# Fitting a minibinder to the protein component of ribonuclease P

How can a small protein hold on to a surface that is partly greasy and partly charged? This site on the ribonuclease P protein component of a Pseudomonadota bacterium sets small nonpolar side chains beside lysines and arginines. The former call for a close fit that excludes water, while the latter need water or polar partners. All structures and binding effects described here were predicted by a model, and none is an experimental finding.

Target sequence: MGAADVAATLKAGKPVRTPAGLVLYRRPNEVGYARLGLIIPKRLVRTAVARNRIRRLAREAFRLEQLRLGGVDCVVRMTRPLGDGELRLADFQALMRRAADA

Starting minibinder, 93 residues: SEAEKLYRIIMKFTAVLFRAAGDELKKLLDESEDDDELVALFEKYGKDFVKDNNVPEEDFDAEVFLQVLIYLINDGPNAPDFDEKFAEVLAAQ

In silico complex, binder last:
Amino acid sequence: MGAADVAATLKAGKPVRTPAGLVLYRRPNEVGYARLGLIIPKRLVRTAVARNRIRRLAREAFRLEQLRLGGVDCVVRMTRPLGDGELRLADFQALMRRAADA
Amino acid sequence: SEAEKLYRIIMKFTAVLFRAAGDELKKLLDESEDDDELVALFEKYGKDFVKDNNVPEEDFDAEVFLQVLIYLINDGPNAPDFDEKFAEVLAAQ
């Protein structure tokens, strides 16, 4: 998903949140299938290994939920540090299922 | 498209911000514990930018502009450090 579509989704998209400190902005698109953008700030996740793990989890959840999401652009953003916990596949799936039902 | 129009405004503002306060911007992107200082920096330069470029006030949103910049630096197709090379790409726009 290109940066212009990311910008439009952040500006006009409806946010969906979960307790895991994730937000998903959702905006209908014209391509007819779901697309995913990720924003994982270095200041919240300091190592490239940790960021790549989070990206893999988000992309796998997206693969599983993509048909349910439908023709929308989705931008998933981290809003706070992980603390003592870690993000799991289920955290991203819950976020995406909530977005699909909204 | 409206998405491309918004993105052009964001890129123009980012170039202005980099030229006016690039060192402070880089420092805050590396060191800030939350977005508040970055948003304040964007708002500071956004006031004159909106006026000087005839941008509708509703089209300027410091939080959106900041998150797009973070995307470009960290997760976009040209995600090098926000250093000399990225600044040269922005300046060429």

At the start, the binder's first and fourth helices lay against the target's N-terminal helix, with the fourth also reaching target I39 and P41. Binder D35, D61 and D75 formed salt bridges with target R43, K11 and R55, respectively. Each mutant was made from the best design so far and compared with it. Edits always refer to binder positions.

## The fourth helix and its surroundings

The first mutant was L6T+Y71V+N74M. Binder L6 had rested on target A7 and K11, while N74 grazed target I40, P41, K42 and R55. Binder Y71 had packed against target A3, V6 and I39 and hydrogen-bonded to the backbone of target M1. The mutant ranked far lower, and the model could not place it reliably. Shrinking two packing residues may have hollowed out the interface, but no single edit could be blamed.

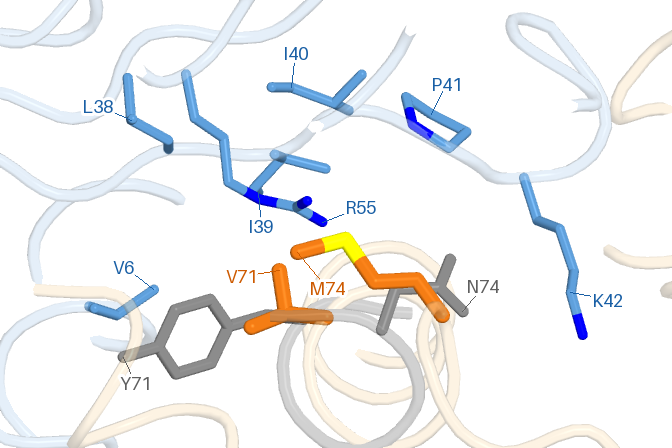
Y71V and N74M near target V6, I39, K42 and R55, with old side chains in gray, new ones in orange and target residues in blue. The close-ups each come from a single predicted structure, whose polar contacts are dashed; only those that persist from model to model count as bonds in the text.

D35I replaced the third-helix aspartate that paired with target R43. Computed binding stayed about the same, and the edit was not kept. Isoleucine leaned on R43 instead, and the salt bridge from binder D61 to target K11 disappeared. Contact with the arginine's hydrocarbon stem may have offset the lost charge pairing.

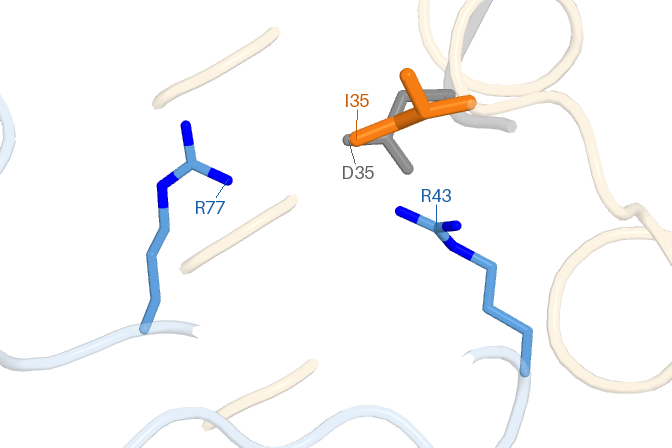
D35I beside target R43 and R77.

Y71L changed only the tyrosine that touched target M1, A3, V6 and I39. The predicted effect was strongly negative, with no dependable binding arrangement. Leucine is shorter and has no hydroxyl, so hydrophobic character alone was apparently insufficient here.

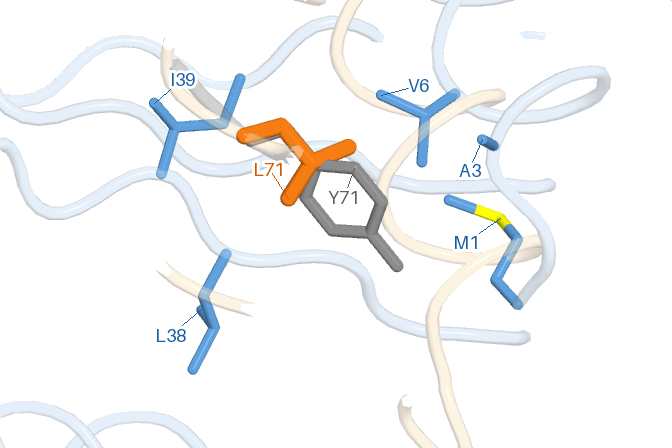
Y71L, overlaid on the earlier design's pose, with target M1, A3, V6 and I39.

Next door, I70L altered the residue lying on target I39 and P41. This mutant ranked higher and became the best design so far. Leucine packed on P41 alone in this structure, so added contact did not explain the gain. Its branch point is farther from the backbone, which generally suits a helix better and may have helped.

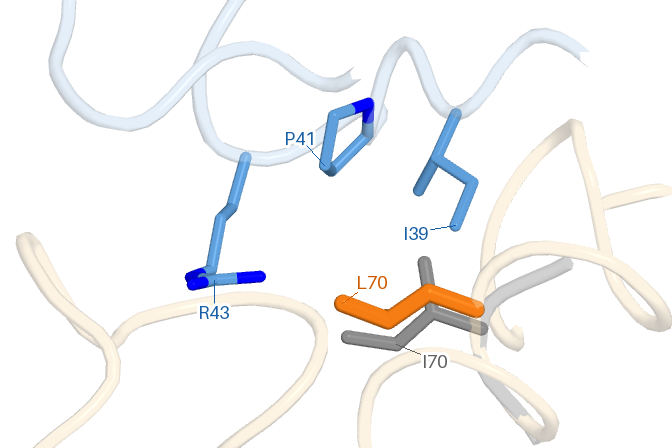
I70L with target I39, P41 and R43.

## Along the target's helix and strands

A3Y+N78F introduced aromatic rings in place of binder A3, which sat against target A4, and binder N78, which had no lasting contact. Computed binding went down sharply. The tyrosine lay on target A8 and A12, the phenylalanine found no steady partner, and binder L70 lost target P41. A ring in alanine's place may have displaced the binder, although N78F could also have contributed.

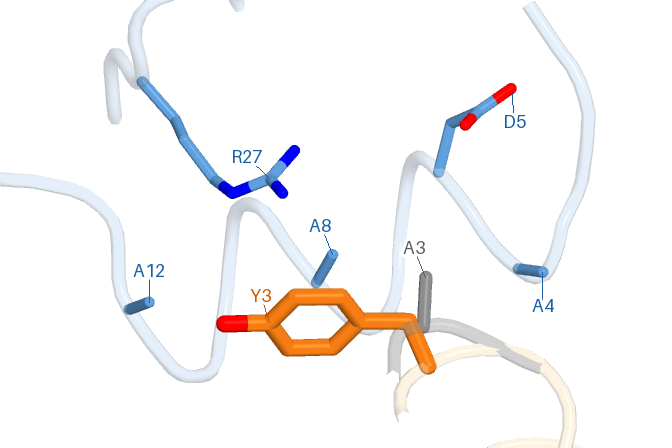
A3Y near target A4, A8 and A12.

Y71M put a flexible chain in place of the ring that packed on target A3, V6 and I39 and bonded to M1. The mutant ranked lower. Methionine preserved the packing but lost the hydrogen bond. Its reach may explain why it held a pose where leucine had not, and the remaining deficit suggested a role for tyrosine's hydroxyl or flat ring.

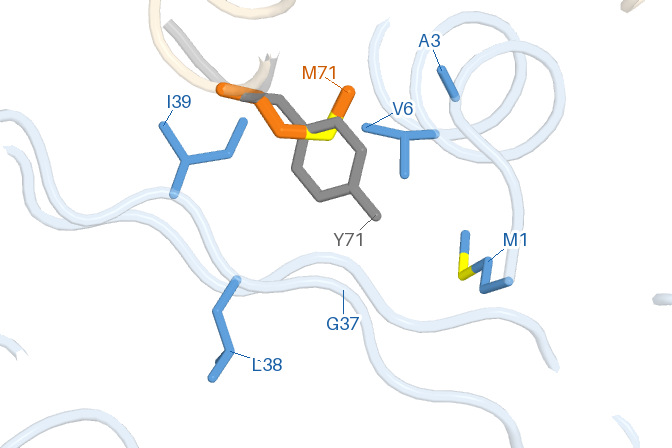
Y71M among target M1, A3, V6 and I39.

In A3L+E58A+Q67V, the original binder residues had contacted target A4, K11 (through a backbone hydrogen bond), and L10 and R77, respectively. The predicted effect was large and negative. Valine kept glutamine's partners, but leucine lay on target A8 and alanine only brushed K11. Binder D61 lost its salt bridge and L70 left target P41, while binder L72 gained contact with target A3. Such scattered changes suggested that the binder had shifted.

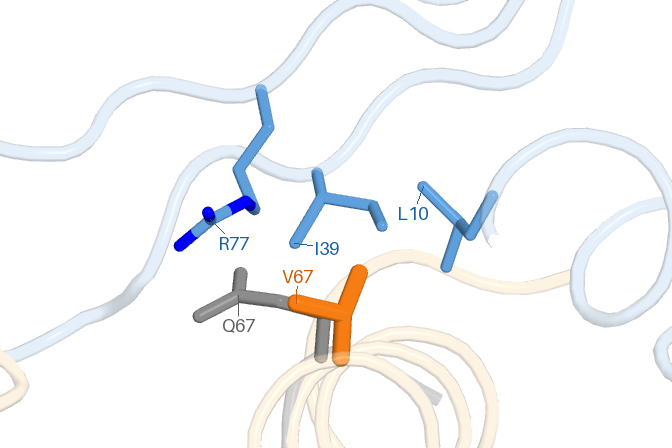
Q67V with target L10, I39 and R77.

Q67G+P77E removed the glutamine resting on target L10 and R77 and replaced a loop proline with no steady target contact. Computed binding went up, and both edits were carried forward. Glycine made only glancing contact with target L10, I39 and R77, as did glutamate with target N52. These contacts did not explain the gain, though extra negative charge near a basic surface was one possibility.

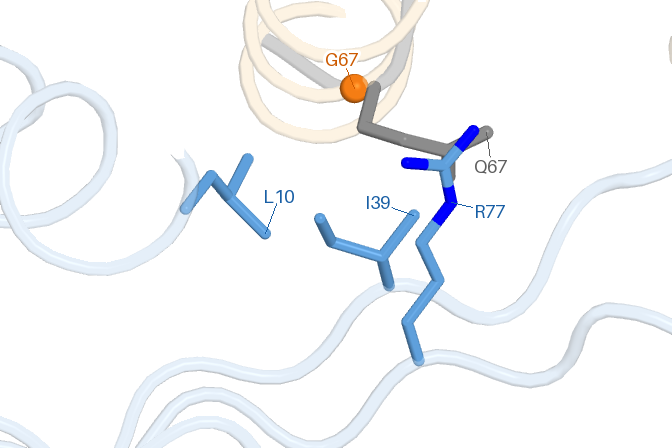
Q67G facing target L10, I39 and R77.

## The edges of the interface

E4D+L38F+E58L changed binder residues that skimmed target A4, skimmed target R43 and made the backbone hydrogen bond with target K11, in that order. The mutant ranked much lower. None of the new side chains held a steady contact. Binder L6 moved from target A7 and K11 to A4, and binder A3 lost A4, suggesting that the first helix had slipped along its partner.

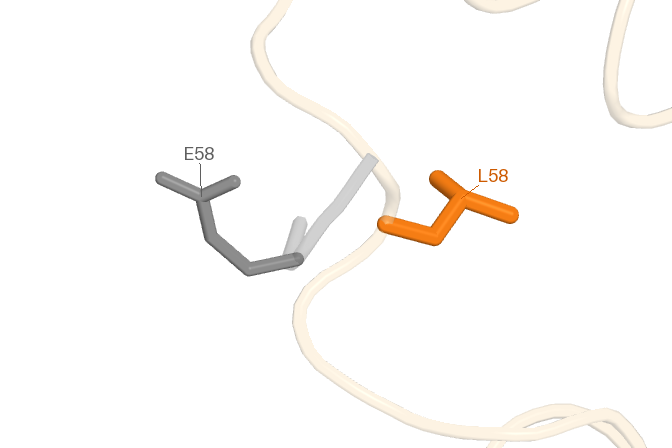
E58L, with the old binder overlaid on the new pose and no target residue close enough to show.

L29P+L66Q replaced helical leucines that only grazed target R43 and R77, respectively. Computed binding fell steeply. Proline made no lasting contact, and glutamine stayed at the fringe of R77. Binder D75 gained a salt bridge to target R55 as N74 lost its backbone hydrogen bond there. The damage may have been internal, since proline disrupts helices and glutamine is a poor substitute for leucine in hydrophobic packing.

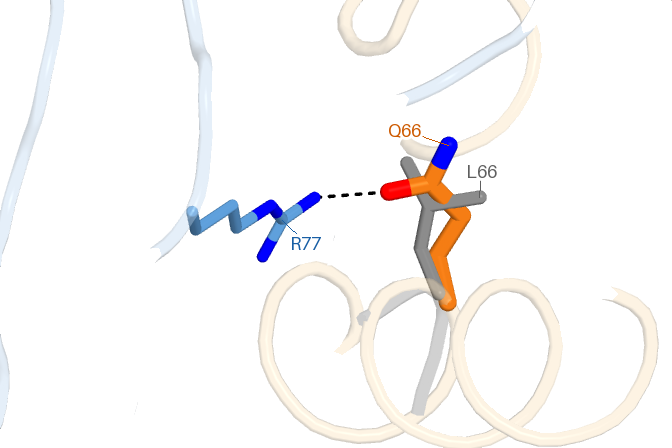
L66Q beside target R77.

D34E+Y71R+E77D swapped binder acids lying loosely by target R43 and N52, along with the tyrosine on target M1, A3, V6 and I39. The predicted effect was strongly negative, and no trustworthy pose emerged. Y71R was the likeliest cause, given the earlier single edits and the cost of putting a charge against nonpolar side chains.

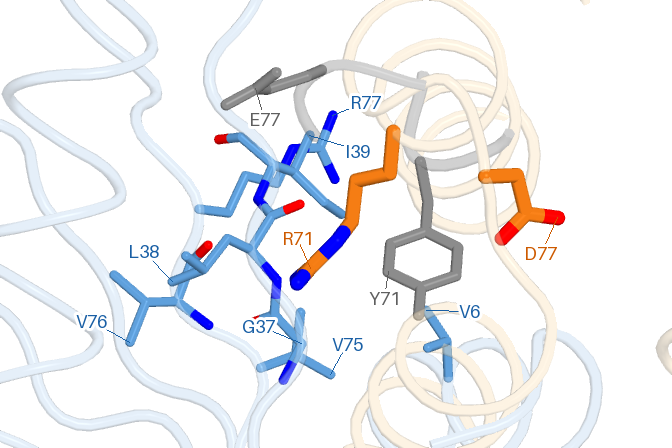
Y71R and E77D, overlaid on the earlier design's pose, with target V6, I39, V75 and R77.

## The acidic side chains and the target's arginines

D48E lengthened a third-helix acid that had no steady contact with the target. The ranking was essentially unchanged, and the edit was left behind. Glutamate also made no lasting contact, as expected for a conservative swap away from the interface.

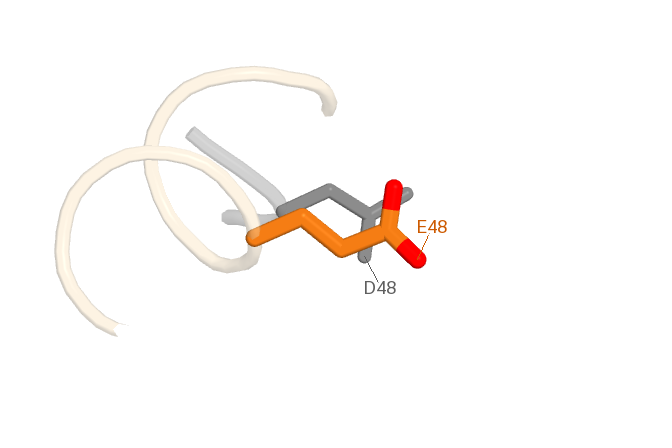
D48E, with no target residue near enough to be drawn.

D35E lengthened an acid that by now formed salt bridges with both target R43 and R77. The predicted effect was neutral, so aspartate stayed. Glutamate kept the bridges, and both it and binder L38 packed on R43. Together with D35I, this suggested a tolerant position, perhaps because flexible arginines can adjust to different neighbors.

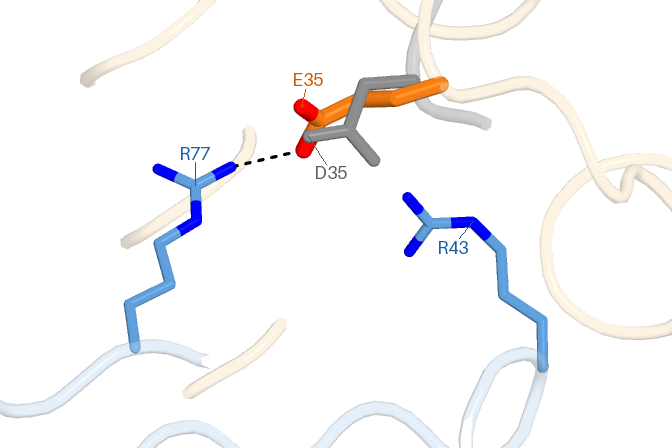
D35E with target R43 and R77.

L72Q+N74D+A79G came next. Binder L72 had brushed target A3, N74 had made a backbone hydrogen bond with target R55, and A79 had no steady partner. The mutant ranked higher, and all three edits entered the best design so far. Q72 packed on target A3, D74 formed a salt bridge with R55, and binder D75 gained one with target R51, while G79 had no regular contact. Neighboring acids meeting neighboring arginines offered a plausible explanation, but no edit was tested alone.

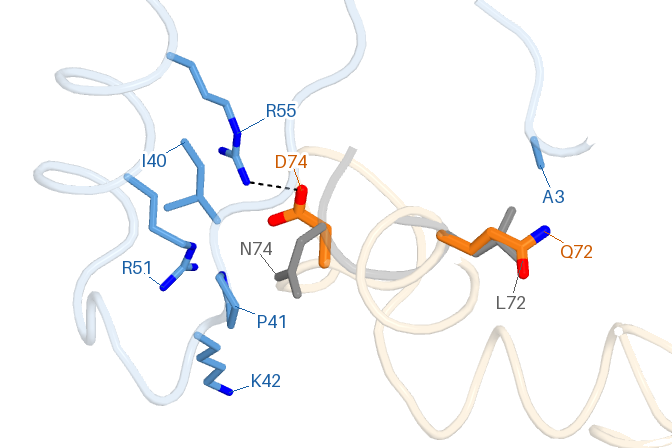
N74D and L72Q with target A3, R51 and R55.

## The packed helices and adjoining loops

Y7D+V64I+L70M changed binder residues that packed on target A3 and A4, L10 and K11, and, by this stage, I39 and P41, respectively. Computed binding went down a long way. Methionine kept its partners and isoleucine added target A7. Aspartate packed on A4 and hydrogen-bonded to its backbone but lost A3, while binder L6 again moved from A7 and K11 to A4. Losing the ring or crowding position 64 may have unseated the first helix, despite new contacts elsewhere.

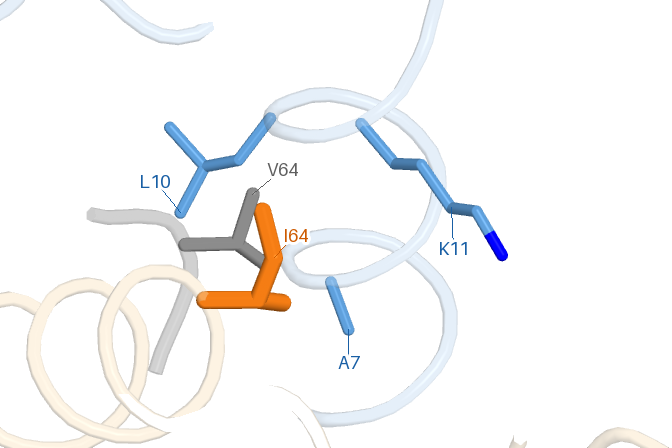
V64I against target A7, L10 and K11.

A3L+E63F enlarged the binder alanine on target A4 and replaced the glutamate that made a backbone hydrogen bond with target R77. The mutant ranked far lower, and its placement was uncertain. Every mutant with a larger residue at binder position 3 had now fared badly, which suggested limited room, although each also carried other edits.

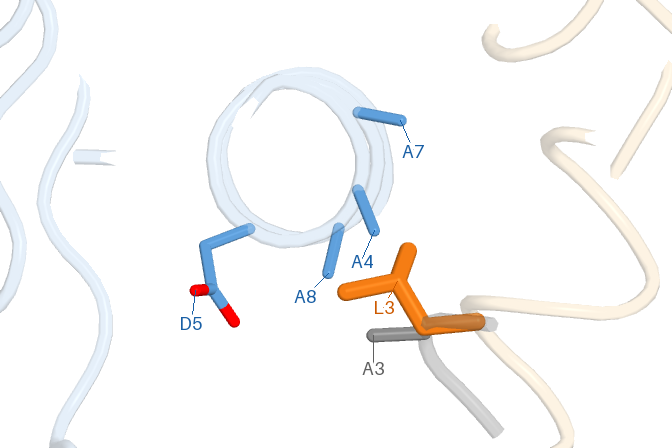
A3L, overlaid on the earlier design's pose, near target A4, A7 and A8.

G67Q restored glutamine where glycine lightly touched target L10, I39 and R77. Computed binding hardly moved, and glycine was retained. Glutamine packed on L10 and R77 again, while binder E63 lost its hydrogen bond with R77. Glycine thus seemed dispensable, hinting that P77E had supplied the earlier gain, although the background had since changed.

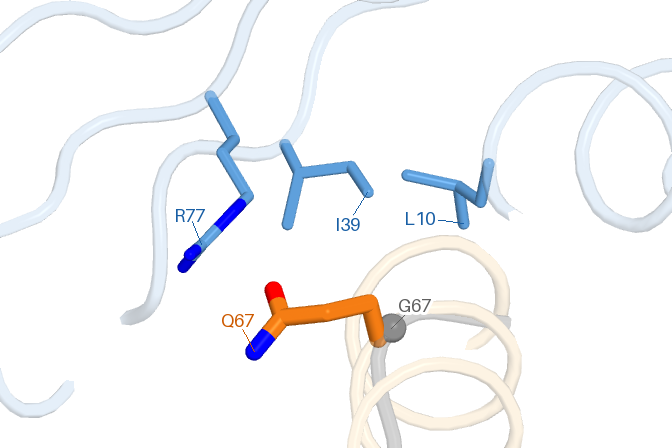
G67Q with target L10, I39 and R77.

In L38E+E58D+D75I, binder L38 had skimmed target R43, E58 had made the backbone hydrogen bond with target K11, and D75 had packed and paired with target R51. The predicted effect was large and negative. D58 kept its bond, and R43 gained a salt bridge from binder E38 and a backbone hydrogen bond from binder D34, but I75 had no steady contact. Losing the R51 pairing, or leucine's support of the third helix, may have outweighed these additions.

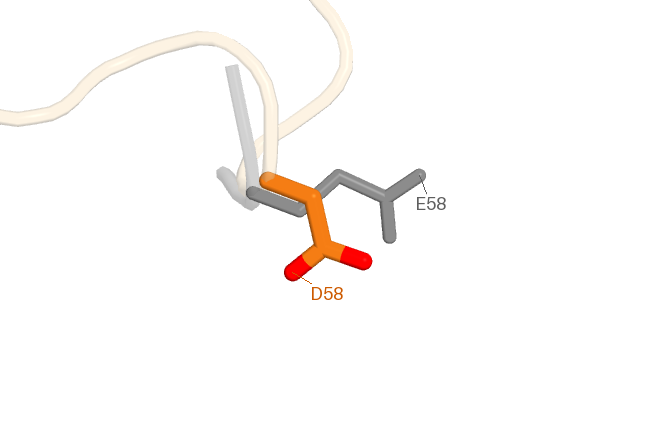
E58D, with no target residue close enough to appear.

## The complete interface

The best design overall carried I70L, Q67G+P77E and L72Q+N74D+A79G. It ranked far higher than the starting design, and its interface was predicted with confidence.

Final sequence: SEAEKLYRIIMKFTAVLFRAAGDELKKLLDESEDDDELVALFEKYGKDFVKDNNVPEEDFDAEVFLGVLLYQIDDGENGPDFDEKFAEVLAAQ

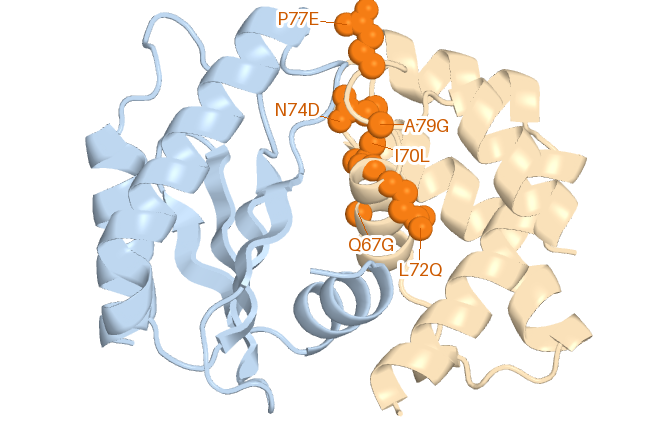
The final complex, with the target in pale blue, the binder in pale orange and side chains that differ from the start as orange spheres.

The predictions favored a closely fitted nonpolar center. The clearest preference was for tyrosine at binder position 71, which in the final design covered target A3, V6, G37 and I39 and bonded to the backbone of M1. Leucine was favored over isoleucine at binder position 70, beside target I39 and P41. Binder A3, L6, Y7, V64 and V68 lined the target's N-terminal helix, and the combined edits pointed to keeping position 3 small and the other side chains as they were.

Around that center, the favored design offered acids to basic residues: binder D74 to target R55, D75 to R51, D61 to K11, and D35 to R43 and R77. Binder positions 35, 48 and 67 tolerated the single edits tried. The predictions argued against replacing Y71 and, less directly, against bulk at position 3, proline in the second helix, or nonpolar replacements for E58 and D75. Extra contacts alone did not guarantee better computed binding.